Mutational study of a nanobody designed against a bacterial N-acetyltransferase

The target was a bacterial N-acetyltransferase: MSNEGLEIRHHDEGSQGEYRAHLSNSDKIGRLTWKKRGENVRVADHTLVPKEIGGRGIAAALVDALIKDARQEGFKIVPQCSYVEKKFDEHPEWSDLRAL

The starting nanobody, numbered sequentially like the target and not by an antibody scheme, was: EVQLVESGGRLVRTGGSLRLSCAASGFTLHRSYSGWFRQAPGKEREVVAAISSRGDKTWHADFVKGRFTISRDNAKNTVYLQMNSLKPEDTAVYYCAAFARMRTGGGRDYYTYWGQGTQVTVSS

The predicted pose of the binder on its target:
């Protein structure tokens, strides 16, 4: 059983924001936070998935949502937190989205 | 001390080939995501090719696909860019970069290392 009822919601405050992973069968929430740097860069600085919902690919889904938004909106990403850095390391096809 | 040193850039004719090398010291490339970037005069630096930390996946930008190949020799702690069928628009300073985990006084766990660059000039 994987991510039954998984929904990624994005809370965008302009200068910072958070992707939130909601499951229909849990009140625990996965989170990926970002901070704006300049006009076109998001610094992905924290990824947290509570232990109770861990091991279900939720952190990967949060990163996928960030990548999708980067493609659509044209921003670049600084993978500051360890999980996002690992995903970029595993996905060289995202190299054009990495901020310099 | 951490260093990346590029070499192999020179003047070549259109259609020619070059192999760039990027030797790392002070850290191990074979556990680091790394890549080649280039910057032409008046343009922003752009990614050319990348290799995963495990070395099992590579990526090449569309503008070099089929012509350039990134590779890595772990025993020599060196990443390469083989450049074939060179065009005048490939003229640029080529940089290698590695993205490594590091504990620093700035509190960051991840760090980007850049070489000083090597000039590639492709004449018509």
């Amino acid at each position: 059983m994987s991510n039954e009822g998984l929904e990624i919601r994005h809370h965008d405050e302009g200068s910072q924001g958070e992707y939130r992973a909601h499951l229909s069968n849990s009140d625990k929430i996965g989170r990926l936070t970002w901070k704006k740097r300049g006009e076109n860069v998001r610094v992905a600085d924290h990824t947290l998935v509570p232990k109770e919902i861990g091991g279900r690919g939720i952190a990967a889904a949060l990163v996928d949502a960030l990548i999708k938004d980067a493609r659509q909106e044209g921003f670049k990403i600084v993978p500051q937190c360890s999980y996002v850095e690992k995903k970029f390391d595993e996905h060289p096809e995202w190299s054009d989205l990495r901020a310099l | 001390e951490v260093q990346l040193v590029e070499s192999g850039g020179r003047l070549v004719r259109t259609g020619g080939s070059l192999r760039l090398s990027c030797a790392a010291s002070g850290f191990t490339l074979h556990r680091s995501y790394s890549g080649w970037f280039r910057q032409a005069p008046g343009k922003e630096r752009e990614v050319v090719a990348a290799i995963s930390s495990r070395g099992d996946k590579t990526w090449h930008a569309d503008f070099v696909k089929g012509r350039f190949t990134i590779s890595r020799d772990n025993a020599k702690n060196t990443v390469y860019l083989q450049m074939n069928s060179l065009k005048p628009e490939d003229t640029a300073v080529y940089y290698c970069a590695a993205f490594a985990r590091m504990r620093t006084g700035g509190g960051r766990d991840y760090y980007t290392y850049w070489g000083q660059g090597t000039q590639v000039t492709v004449s018509s």

All structures and outcomes described here were computational predictions, and no affinity was measured.

The first variant, Tyr33→Leu in the nanobody's CDR1, gave a predicted gain. The tyrosine had rested against target Asp89, Pro92 and Arg98 and hydrogen-bonded to Ser95. Leucine kept the Pro92 contact and formed a backbone hydrogen bond to Asp89, giving up Ser95 and Arg98. A smaller aliphatic side chain may have let the loop settle more comfortably against this helical surface. The variant became the baseline.

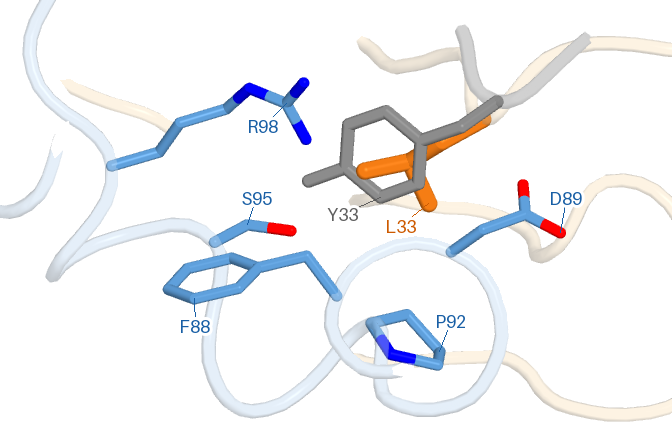
Tyr33→Leu beside target Asp89, Pro92, Ser95 and Arg98, with the old side chain gray, the new one orange and target residues blue. Only one of the repeated predictions is pictured each time, with dashes for its possible hydrogen bonds; the text counts only contacts that most of the models share.

Combining Ala50→Leu in CDR2 with Tyr110→Phe in CDR3 produced a large predicted loss. Ala50 had only grazed target Pro92 and Ser95, and Tyr110 had no stable target contact in this baseline. The variant could not be placed reliably on the target. Leucine may have crowded the interface, although its effect could not be separated from removal of the tyrosine hydroxyl.

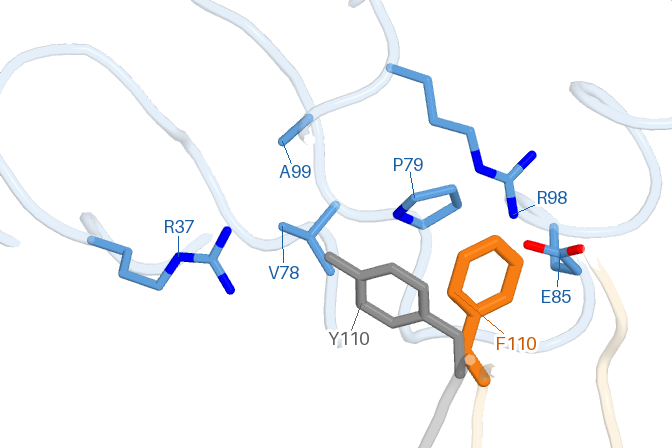
Tyr110→Phe overlaid on the baseline pose, near target Pro79, Glu85 and Arg98.

The predicted effect of Phe99→Val with Arg101→Val, both in CDR3, was strongly negative. Phe99 had lain against target Arg98, and Arg101 against target Glu85. No dependable complex emerged with the valines, whose short, branched side chains probably could not replace the broad face of the ring, the reach of the arginine, or both.

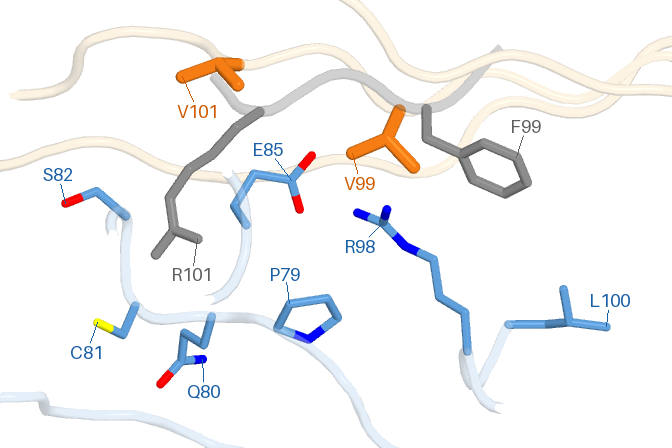
Phe99→Val and Arg101→Val with target Glu85, Arg98 and Leu100.

Ser32→Lys in CDR1 left predicted binding essentially unchanged. Serine had brushed target Asp89, whereas lysine found no lasting partner. The hydrogen bonds from binder Leu33 and Ser53 to Asp89 gave way to one between the backbones of Ser53 and Asp89, and binder Trp59 gained contact with target Asp96. These shifts may have offset one another, and serine was retained.

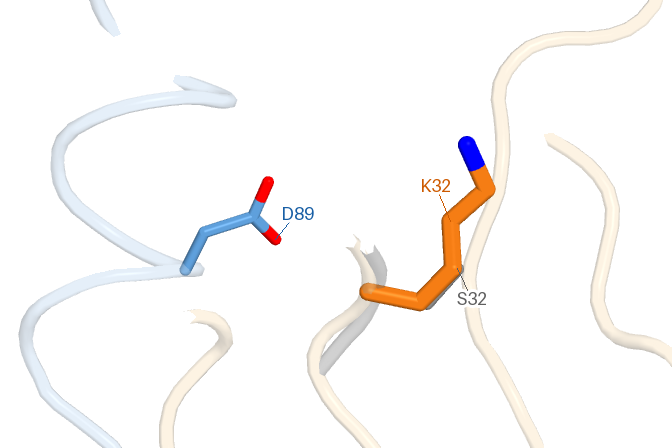
Ser32→Lys beside target Asp89.

Together, the CDR3 mutations Phe99→Gly and Arg108→Gly were predicted to diminish binding sharply. Phe99 had packed against target Arg98, while Arg108 had no persistent contact, and the variant's position on the target was uncertain. Loss of the ring was the more obvious explanation, but the glycines could also have made the loop too flexible.

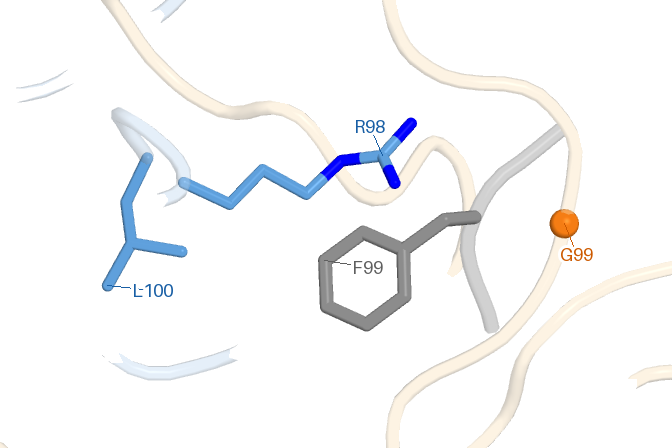
Phe99→Gly superimposed on the baseline pose, with target Arg98 and Leu100.

Phe99→Glu alone caused a large predicted loss. Although a carboxylate might in principle pair with target Arg98, no convincing bound arrangement was found. This suggested that the arginine was better served by an aromatic surface, against which its flat guanidinium group or aliphatic stem could lie, than by an opposite charge.

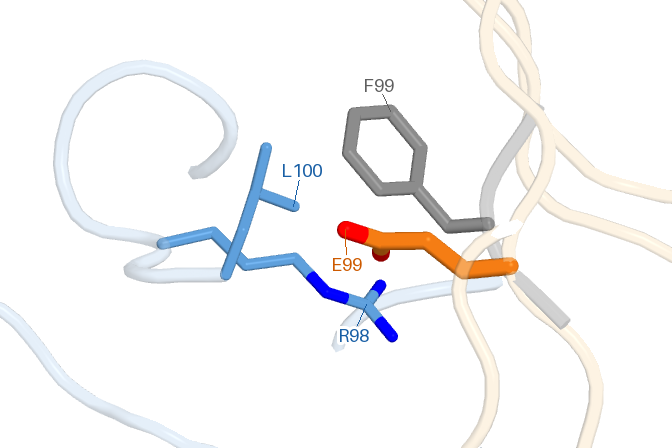
Phe99→Glu near target Arg98 and Leu100.

In CDR2, Ile51→Val with Ser53→Tyr had a strongly negative predicted effect. Ile51 had made only marginal contact with target Pro92, but Ser53 had hydrogen-bonded to target Asp89 through both backbone and side chain. The variant lacked a reliable pose. A bulky phenol was unlikely to reproduce serine's close geometry, though the valine may also have contributed.

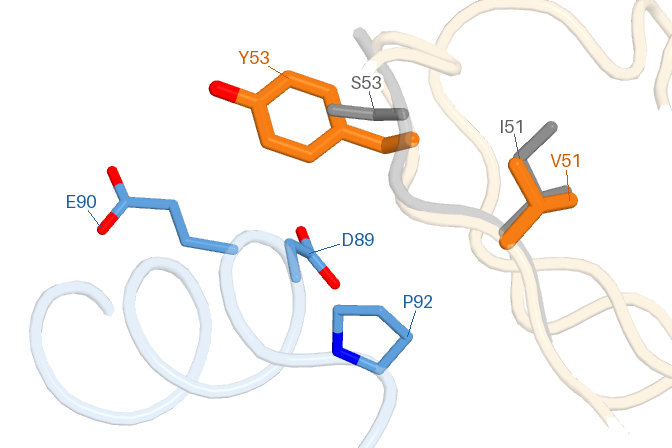
Ile51→Val and Ser53→Tyr with target Asp89, Glu90 and Pro92.

Pairing Trp59→Asn in CDR2 with Arg108→Gln in CDR3 led to a predicted loss. Trp59 had covered target Pro92 and Glu93, whereas Arg108 had no steady partner. The new contacts could not be established, but the small, polar asparagine plausibly offered the proline much less packing surface than the indole had.

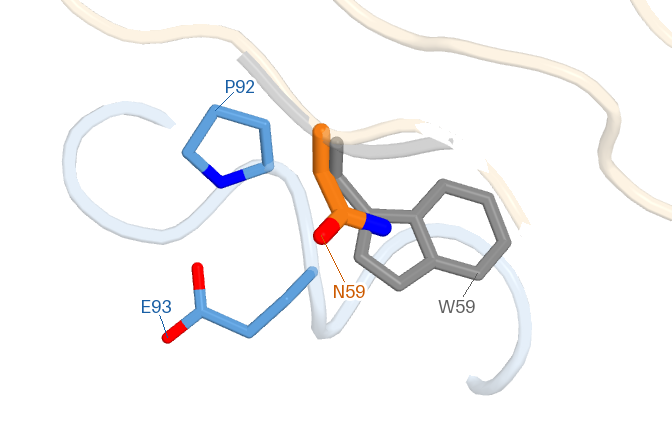
Trp59→Asn beside target Pro92 and Glu93.

Ser32→Asp in CDR1 was predicted to diminish binding. The serine had sat at the edge of target Asp89, and aspartate left the complex poorly defined. Since lysine had been tolerated here, repulsion between neighbouring carboxylates was a likelier cause than a strict need for serine.

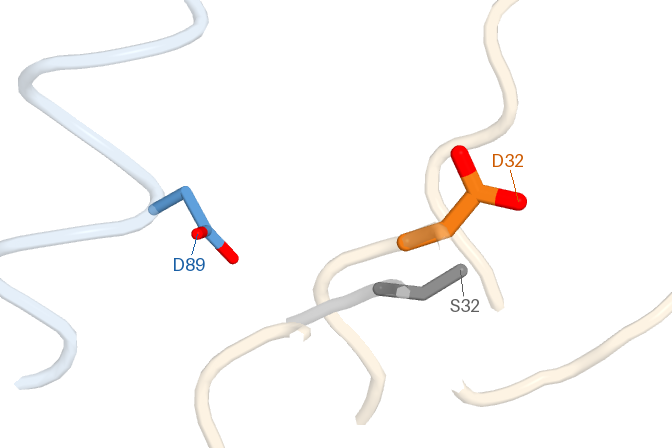
Ser32→Asp next to target Asp89.

Leu33→Gly in CDR1 and Ser52→Arg in CDR2 jointly brought a large predicted loss. Both original residues had touched target Pro92, and the Leu33 backbone had bonded to target Asp89. No trustworthy placement remained. Glycine may have removed useful packing, and arginine may have been too long for the space beside the proline.

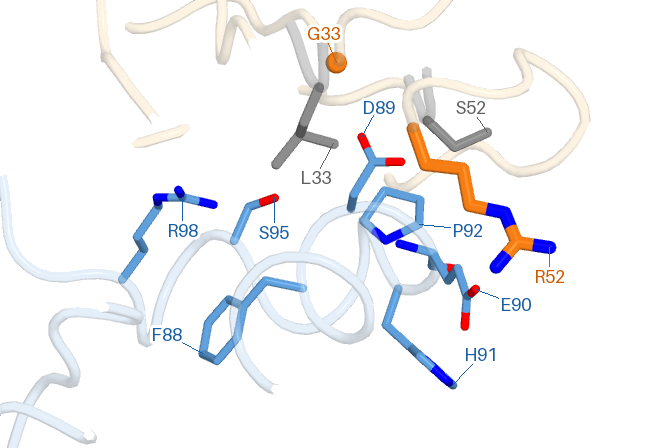
Leu33→Gly and Ser52→Arg overlaid on the baseline pose, near target Phe88, Asp89 and Pro92.

For Arg108→Gly with Tyr110→Gly in CDR3, the predicted effect was positive. Neither large side chain had engaged the target steadily, and the glycines only skimmed target Gln80 and Glu85, respectively. Elsewhere, binder Asp109 gained a hydrogen bond to Gln80 and binder Arg101 a salt bridge with target Asp89. The earlier bonds from binder Leu33 and Ser53 to Asp89 were replaced by a backbone-to-backbone bond from Ser53. Shedding bulk perhaps allowed CDR3 to approach more closely, and both mutations entered the baseline.

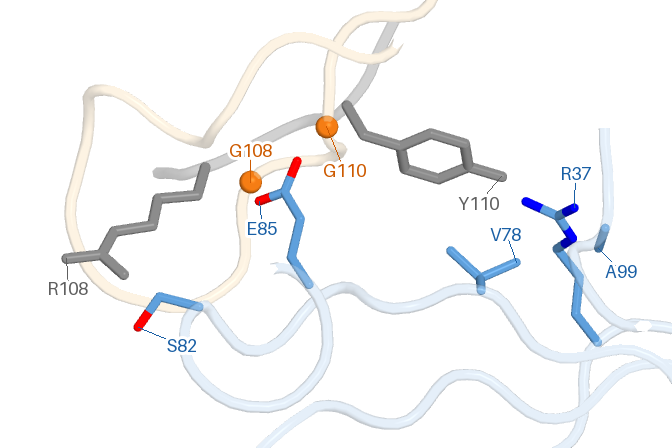
Arg108→Gly and Tyr110→Gly with target Val78, Ser82 and Glu85.

Ser53→Asp in CDR2 with Arg101→Glu in CDR3 was predicted to diminish binding greatly. Ser53 had bonded to the backbone of target Asp89, while Arg101 had formed the salt bridge to that residue and leaned on target Lys86. The variant had no well-defined binding mode, possibly because both mutations brought negative charge close to Asp89.

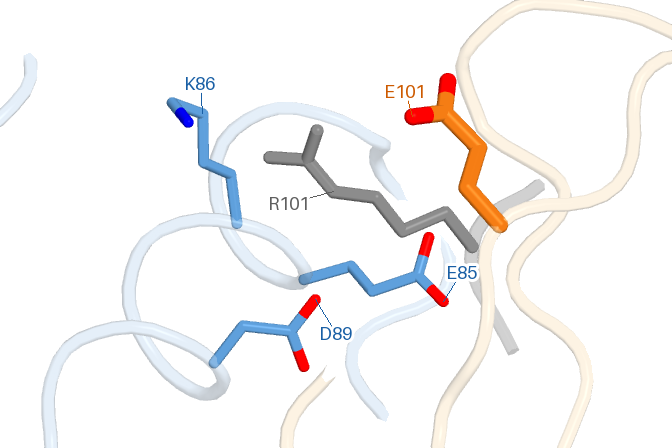
Arg101→Glu among target Glu85, Lys86 and Asp89.

Ala50→Phe in CDR2 resulted in a large predicted loss. In this baseline the alanine methyl group sat against target Pro92, and with phenylalanine the nanobody could not be positioned with confidence. The site appeared too tight for a ring, consistent with the earlier variant containing leucine there.

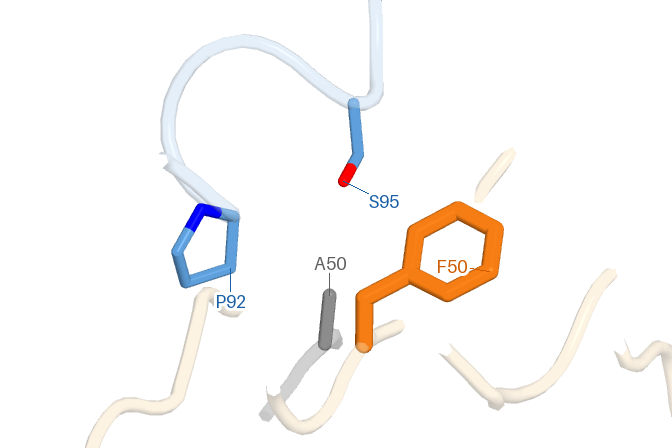
Ala50→Phe beside target Pro92 and Ser95.

The variant carrying Leu33→Phe in CDR1 and Lys57→Glu in CDR2 showed a strongly negative predicted effect. Leu33 had contacted target Asp89 and Pro92, and Lys57 had also lain along Pro92. Without a credible new complex, the cause remained open. Phenylalanine restored aromatic bulk where leucine had outperformed tyrosine, and glutamate reversed a charge near an acidic stretch of the target.

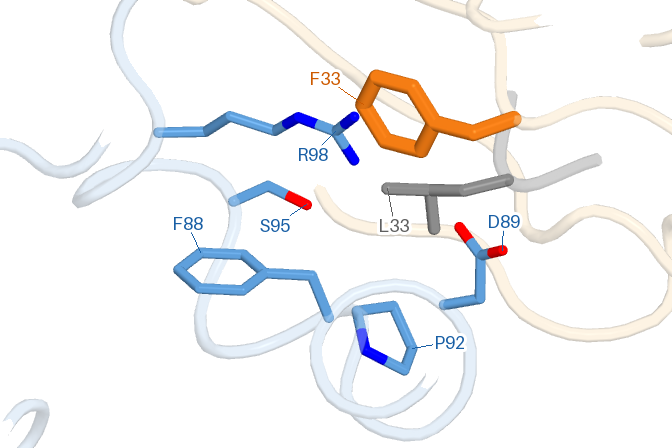
Leu33→Phe with target Phe88, Asp89 and Pro92.

The adjacent CDR2 mutations Ser52→His and Ser53→Tyr gave a large predicted loss. Ser52 had nestled against target Pro92, and Ser53 had shared a backbone hydrogen bond with target Asp89. No secure pose was obtained, and the rings may have held the loop away from a surface that the serines could approach closely.

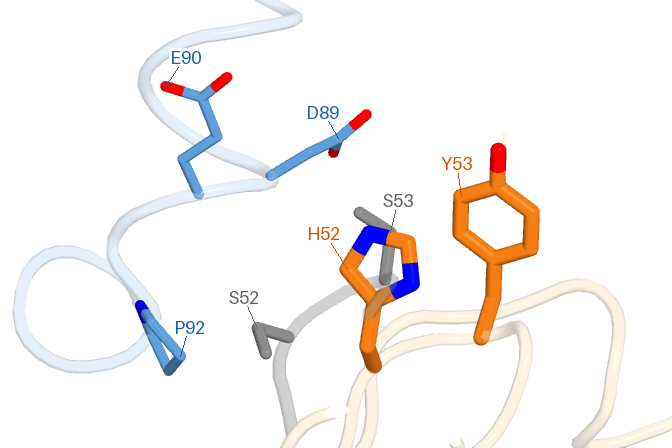
Ser52→His and Ser53→Tyr near target Asp89, Glu90 and Pro92.

Arg101→Gln with Gly110→Val in CDR3 was predicted to boost binding greatly. Glutamine gave up the salt bridge to target Asp89 and packed against target Glu85 and Lys86. Valine made contact with target Gln80 and Glu85, where glycine had scarcely reached the latter. Binder Leu33 gained packing against target Phe88, and binder Ser53 exchanged its backbone-to-backbone bond for its earlier hydrogen bonds to Asp89, while binder Ala50 and Ser52 eased away from target Pro92. A neutral amide may have suited the oppositely charged Glu85 and Lys86, and valine may have filled space without tyrosine's bulk. Neither contribution was isolated, and both mutations were carried forward.

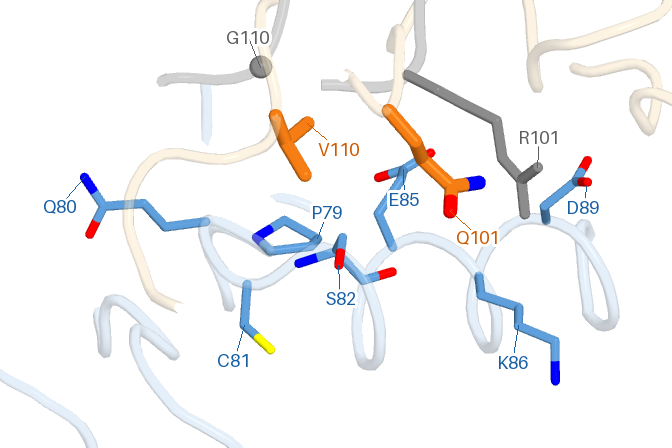
Arg101→Gln and Gly110→Val with target Gln80, Glu85, Lys86 and Asp89.

With Ala50→Val in CDR2 and Arg103→Lys in CDR3, the predicted loss was large. Ala50 had lightly touched target Pro92 and Ser95, and Arg103 had just reached target Ser82. These faint contacts did not explain the result, and the variant could not be modelled reliably on the target. Every variant that enlarged Ala50 had nevertheless fared badly, which hinted at crowding.

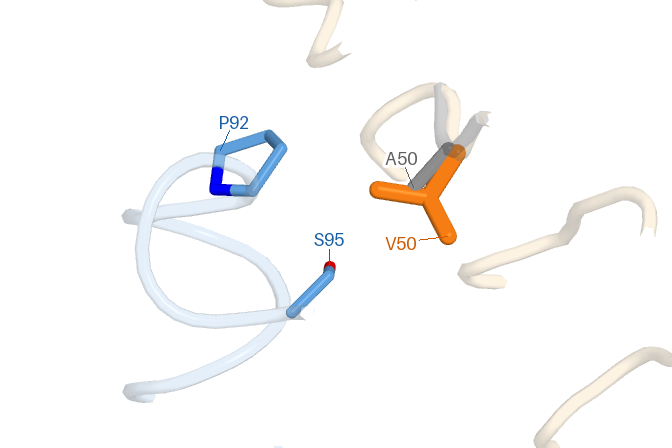
Ala50→Val superimposed on the baseline pose, beside target Pro92 and Ser95.

The best design overall carried Tyr33→Leu, Arg101→Gln, Arg108→Gly and Tyr110→Val. It showed a large predicted gain over the starting nanobody, with an interface modelled at moderate confidence. Its sequence was: EVQLVESGGRLVRTGGSLRLSCAASGFTLHRSLSGWFRQAPGKEREVVAAISSRGDKTWHADFVKGRFTISRDNAKNTVYLQMNSLKPEDTAVYYCAAFAQMRTGGGGDVYTYWGQGTQVTVSS

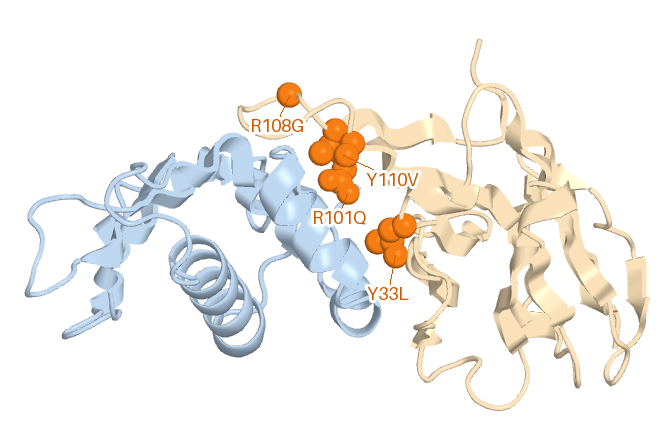
The final complex, with the target pale blue, the nanobody pale orange and side chains that differ from the start shown as orange spheres.

Taken together, the predictions favored a binder that fitted closely around target Asp89 and Pro92. This involved a medium-sized aliphatic residue at binder position 33 against target Phe88 and Asp89, and a small hydrogen-bonding residue at 53 for Asp89. Binder Lys57 lay along Pro92 and bonded to the backbone of target Glu90. Aromatic side chains appeared preferable at binder position 59, spanning target Pro92, Glu93, Ser95 and Asp96, and at 99, against target Arg98. The framework added contacts that were never varied, with Phe37, Arg45 and Trp114 against target Leu100, and Val47 against target Ser95 and Asp96.

In CDR3, the predictions favored the combination of neutral, polar Gln101, glycine at 108 and compact, hydrophobic Val110. In that setting the backbones of binder Gly105, Gly107 and Asp109 hydrogen-bonded to target Ser82, Asp45 and Gln80, respectively. The changes to avoid were larger side chains at binder positions 50, 52 and 53, removal of the rings at 59 and 99, and acidic residues at 32, 53, 57 and 101, near the target's own carboxylates. That advice was firmest for positions 32, 50 and 99, where single mutations supported it, and otherwise rested on mutations made in pairs.